# Minibinder mutations against a MORN repeat variant

The target is a MORN repeat variant from Conexibacter.

Target sequence: MSAIEFHDDHGRLHRDDGPARILPSGRQEWWRHGQLHREDGPAIVHANGSVKWYRNGRRHRVGAPACVYVNGTEKWYENGLRHRLDGPAATYPDGRRSWFVDGVEVRAPQRPRR

Starting binder sequence: NLRKAEALERFVNQPHLSPAERRAILRVMKRYGFLSEEELEALLKEGSQEAVRRKIREILREEIRKEREREAQ

Every structure and binding outcome described here is a computational prediction rather than a measurement.

## Tyrosine in place of Phe11, alanine in place of Asn13

The first trial puts tyrosine in place of Phe11 and alanine in place of Asn13 in the binder's first helix. The pair is predicted to be helpful and is carried forward in the incumbent, the best design so far.

Tyr11 keeps phenylalanine's contacts with target Leu85, Val101, Val106 and Pro109, and adds hydrogen bonding to the backbone of Arg84 and Leu85. Asn13 has no stable contact, and Ala13 only grazes target Gln110. Binder Glu21 trades its salt bridge with target Arg107 for a hydrogen bond to that residue's backbone. This trial alone cannot apportion the credit.

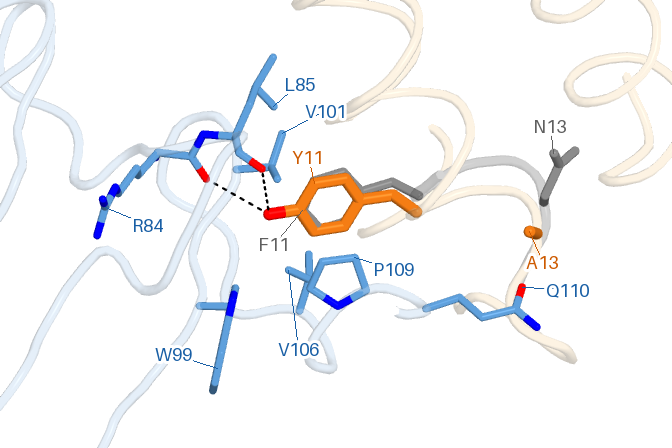
Tyrosine in place of Phe11 and alanine in place of Asn13 near target Arg84, Leu85 and Gln110, with old side chains gray, new ones orange and target residues blue. These views use one predicted model apiece and draw its polar contacts as dashes; the text counts only contacts that most of the models share.

## Phenylalanine in place of Tyr11

Phenylalanine in place of Tyr11 is predicted to be harmful, and the incumbent stands. The ring keeps its hydrophobic neighbours but loses the hydrogen bonding to the target backbone. Because only the hydroxyl is removed, it probably accounts for at least part of the earlier gain.

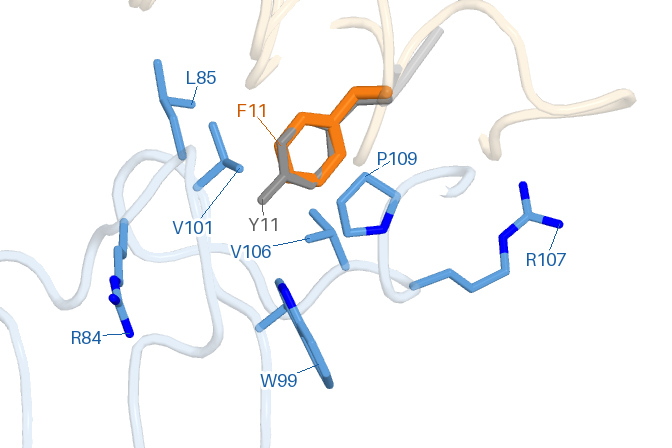
Phenylalanine in place of Tyr11, with target Arg84, Leu85, Val101, Val106 and Pro109.

## Tyrosine in place of Arg31

With tyrosine in place of Arg31 in the second helix, the prediction is harmful and the mutation is dropped. A salt bridge with target Asp102 gives way to a hydrogen bond with Asn79, apparently a poor exchange for the charge pairing.

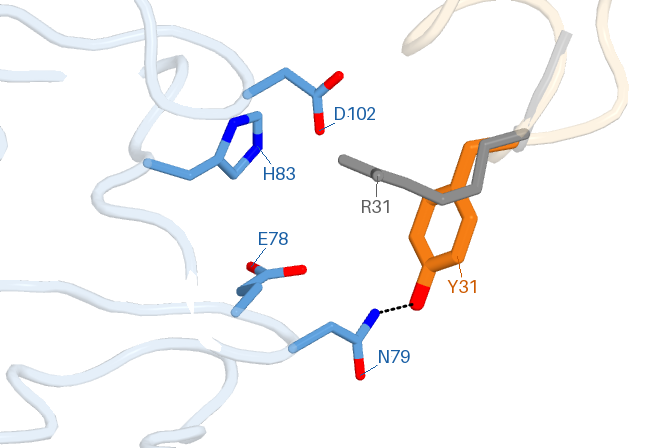
Tyrosine in place of Arg31, with target Glu78, Asn79, His83 and Asp102.

## Isoleucine in place of His16, histidine in place of Arg27

Isoleucine in place of His16, in the loop between the helices, and histidine in place of Arg27, in the second helix, are together predicted to be harmful. Neither is kept. Residue 16 retains its backbone hydrogen bond with target Arg107, whereas the shorter, mostly neutral His27 only brushes Asp102, with which arginine forms a salt bridge. That loss is the likelier cause, though neither mutation is tested alone.

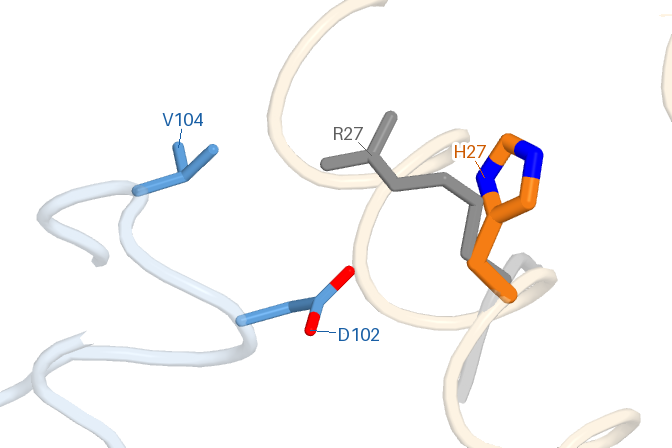
Histidine in place of Arg27, with target Asp102 and Val104.

## Phenylalanine in place of His16

Phenylalanine in place of His16 is predicted to be harmless, leaving the incumbent unchanged. Binder Gln14 loses contact with target Pro109, but the backbone hydrogen bond between residue 16 and target Arg107 persists, which may explain why the side chain matters little.

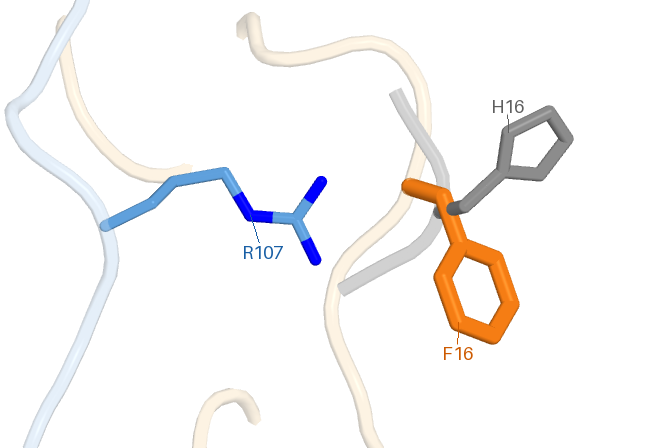
Phenylalanine in place of His16, beside target Arg107.

## Phenylalanine in place of Tyr11, aspartate in place of Arg31

Combining phenylalanine in place of Tyr11 with aspartate in place of Arg31 is predicted to be very harmful, and both are discarded. Phe11 touches target Trp99 but again lacks the hydrogen bonding, while Asp31 finds no lasting partner. The drop exceeds that for Phe11 alone, plausibly because a negative charge replaces the salt bridge to target Asp102.

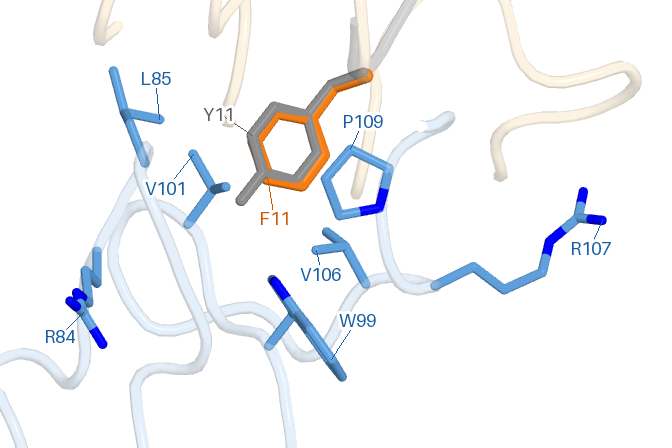
Phenylalanine in place of Tyr11, with target Leu85, Trp99, Val101, Val106 and Pro109.

## Tryptophan in place of Ala24

For tryptophan in place of Ala24, the predicted effect is very harmful, so alanine stays. Its methyl group, on the second helix, rests against target Val101 and Val104. The variant cannot be placed reliably on the target, suggesting that this close fit leaves no room for a large ring.

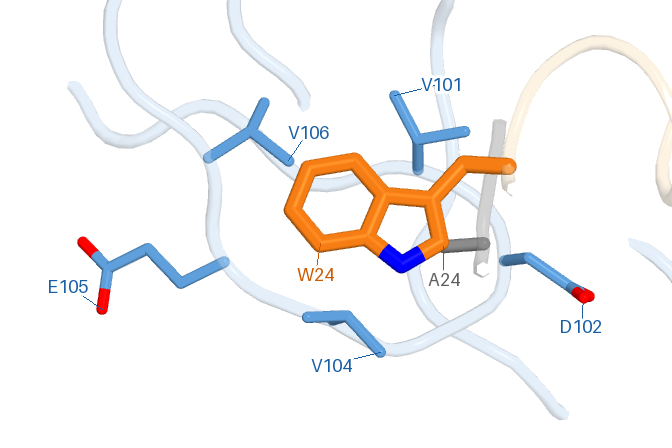
Tryptophan in place of Ala24, with target Val101, Val104 and Val106.

## Leucine in place of Ala13

Leucine in place of Ala13 is predicted to be harmless and does not displace the incumbent. Either side chain only skims target Gln110, so the added bulk seems to find little to bury.

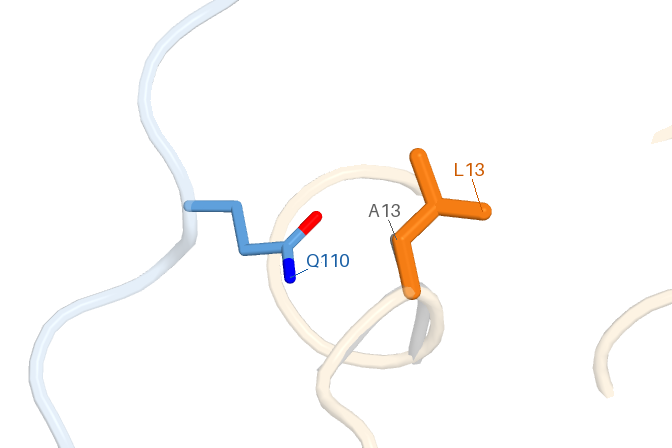
Leucine in place of Ala13, beside target Gln110.

## Threonine in place of Val28

Threonine in place of Val28, in the second helix, is predicted to be helpful and joins the incumbent. Valine lies against target His83, Val101 and Asp102, and threonine against His83 and Leu85. Binder Arg31 gains a salt bridge, and binder Tyr32 a hydrogen bond, with target Glu78. A similarly sized but more polar side chain may suit this partly charged surface and let its neighbours engage.

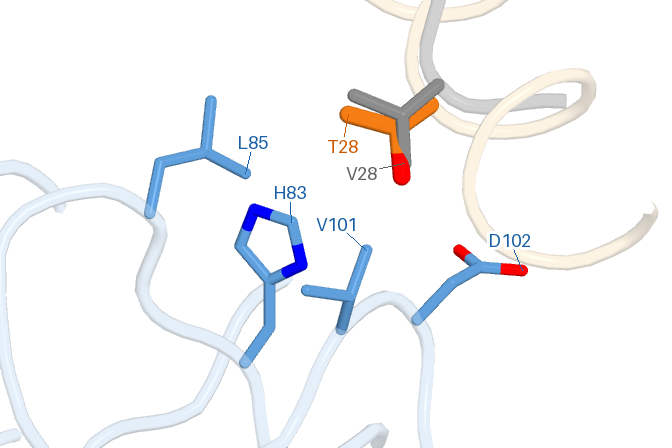
Threonine in place of Val28, with target His83, Leu85, Val101 and Asp102.

## Glutamine in place of Glu21

With glutamine in place of Glu21, early in the second helix, the predicted effect is helpful, and this variant becomes the incumbent. Contact with target Val106 remains, while the hydrogen bond moves from the backbone of Arg107 to that of Glu105. Binder Pro15 loses a backbone hydrogen bond with target Arg107, but binder Gln14 now bonds to the backbone of Arg107 and Ala108. Unlike a carboxylate, an amide can donate hydrogen bonds as well as accept them, which may better suit this exposed backbone.

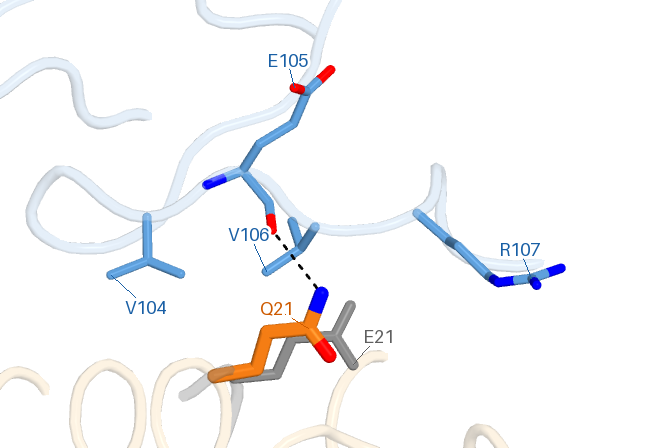
Glutamine in place of Glu21, with target Glu105, Val106 and Arg107.

## Lysine in place of Ala24

Lysine in place of Ala24 is predicted to be very harmful and is rejected. The snug contact with target Val101 and Val104 gives way to an uncertain binding position. As with tryptophan, size is the probable obstacle, perhaps compounded here by a charge against nonpolar surface.

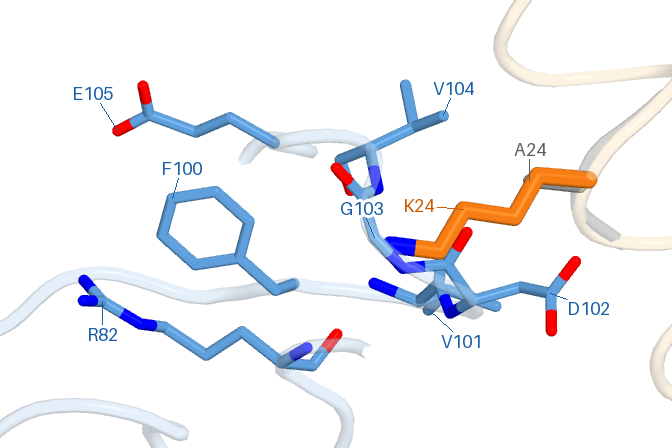
Lysine in place of Ala24, laid onto the earlier design's pose, with target Val101, Asp102 and Val104.

## Glutamine in place of Ala7, tyrosine in place of Ile25

Glutamine in place of Ala7, in the first helix, and tyrosine in place of Ile25, in the second, are jointly predicted to be harmless. Neither is adopted. Gln7 keeps alanine's contact with target Leu85, and Tyr25 settles against Val101 and Val106, where isoleucine only grazes Val101. Binder Ala24 and Thr28 lose contact with target Val101 and His83 respectively, possibly offsetting any gain.

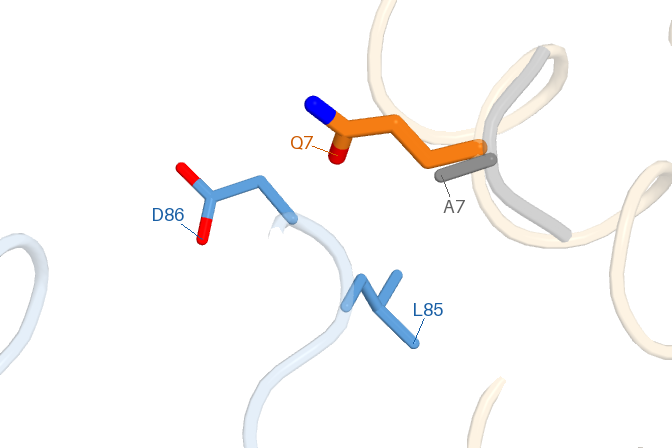
Glutamine in place of Ala7, with target Leu85 and Asp86.

## Glycine in place of Arg10

The prediction for glycine in place of Arg10, in the first helix, is harmless, and the incumbent holds. Arginine has only marginal contact with target Pro109 and Gln110, so it probably contributes little. Glycine forms a main-chain hydrogen bond with Gln110, without evident benefit.

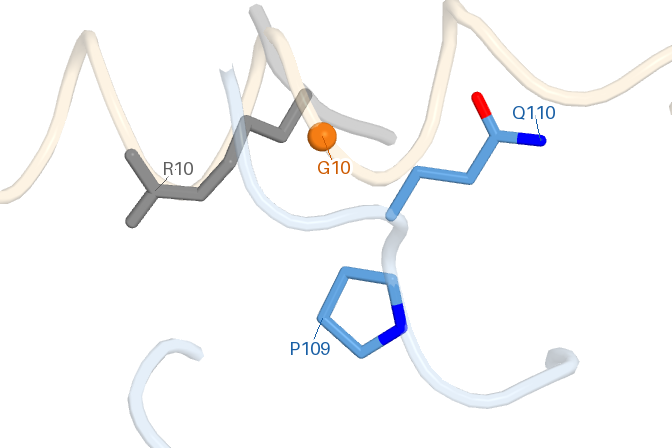
Glycine in place of Arg10, with target Pro109 and Gln110.

## Phenylalanine in place of Tyr11, alanine in place of Thr28

Phenylalanine in place of Tyr11 with alanine in place of Thr28 is predicted to be harmful, and neither is retained. The hydrogen bond from residue 11 to the backbone of target Leu85 disappears, and Ala28 gives up threonine's close fit against His83 and Leu85. New contacts elsewhere do not appear to compensate. Phe11 is unfavorable alone in an earlier trial, so the share due to Ala28 is unknown.

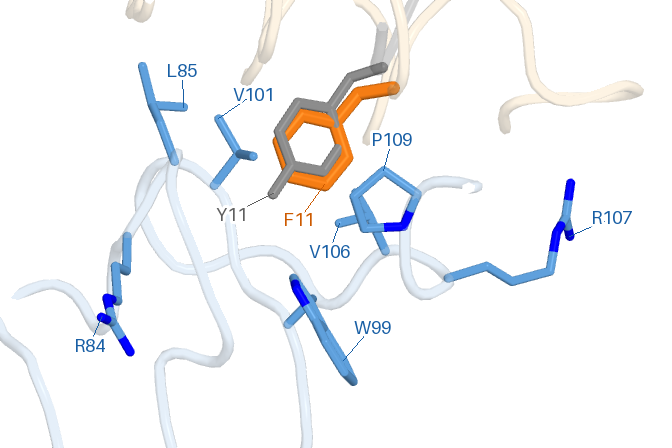
Phenylalanine in place of Tyr11, with target Arg84, Leu85, Trp99, Val101 and Pro109.

## Glutamine in place of Arg10, glutamate in place of Arg31

Together, glutamine in place of Arg10 and glutamate in place of Arg31 are predicted to be harmful, so the incumbent remains. Gln10 stays at the fringe of target Pro109 and Gln110. Glu31 loses the salt bridges to target Glu78 and Asp102 and merely brushes Asn79. Since position 10 tolerates glycine, the charge reversal is the more probable cause.

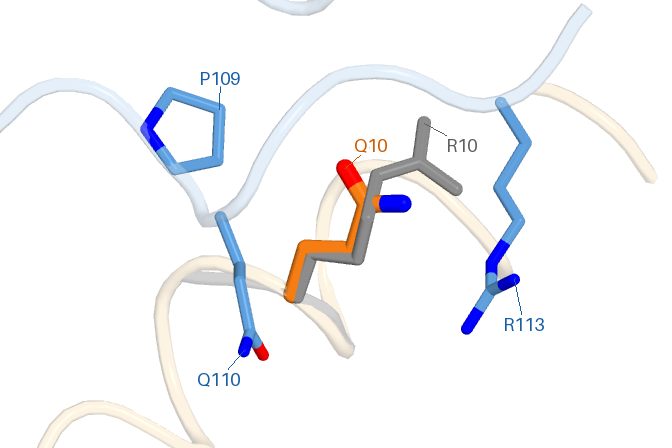
Glutamine in place of Arg10, with target Pro109, Gln110 and Arg113.

## Tyrosine in place of Ile25

Alone, tyrosine in place of Ile25 is predicted to be harmless and is not carried forward. The ring again makes fuller contact than isoleucine, lying against target Val101 and Val106. The contacts do not explain why this brings no gain.

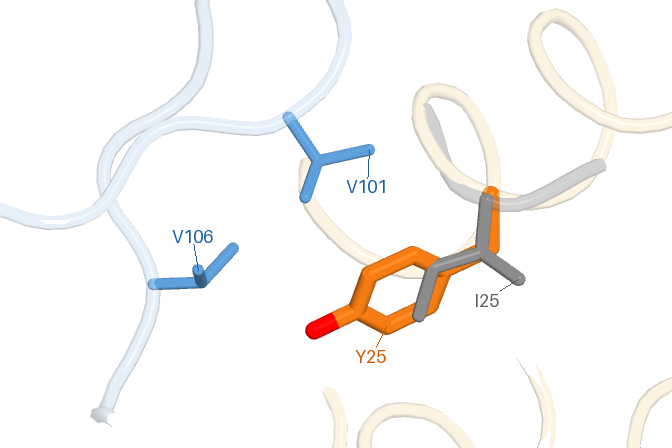
Tyrosine in place of Ile25, with target Val101 and Val106.

## The final design and what the target favors

The best design carries Tyr11, Ala13, Gln21 and Thr28. It is predicted to bind far better than the starting design, with a confidently modelled interface.

Final binder sequence: NLRKAEALERYVAQPHLSPAQRRAILRTMKRYGFLSEEELEALLKEGSQEAVRRKIREILREEIRKEREREAQ

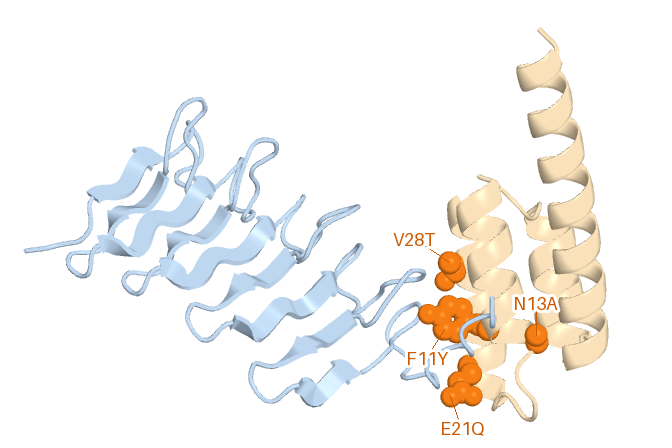
The final complex, with the target pale blue, the binder pale orange and the side chains that differ from the start as orange spheres.

The predictions favor tyrosine at binder position 11, with its ring among target Leu85, Val101, Val106 and Pro109 and its hydroxyl reaching the Leu85 backbone. Binder Ala7, Leu8 and Tyr32 also cover target Leu85, and Tyr32 hydrogen bonds to His83, though Leu8 and Tyr32 are never varied. The exposed target backbone from Glu105 to Ala108 appears to suit amides, supplied by binder Gln21 and the unvaried Gln14.

Along the second helix, the predictions favor a small residue at 24 against target Val101 and Val104, threonine over valine at 28, and arginine at 31 facing Glu78 and Asp102. Binder Arg27 is probably worth keeping too. Positions 7, 10, 13, 16 and 25 tolerate some changes without predicted gain. The mutations to avoid, on these predictions, are those that remove the Tyr11 hydroxyl, crowd position 24, or put a neutral or acidic residue at 31.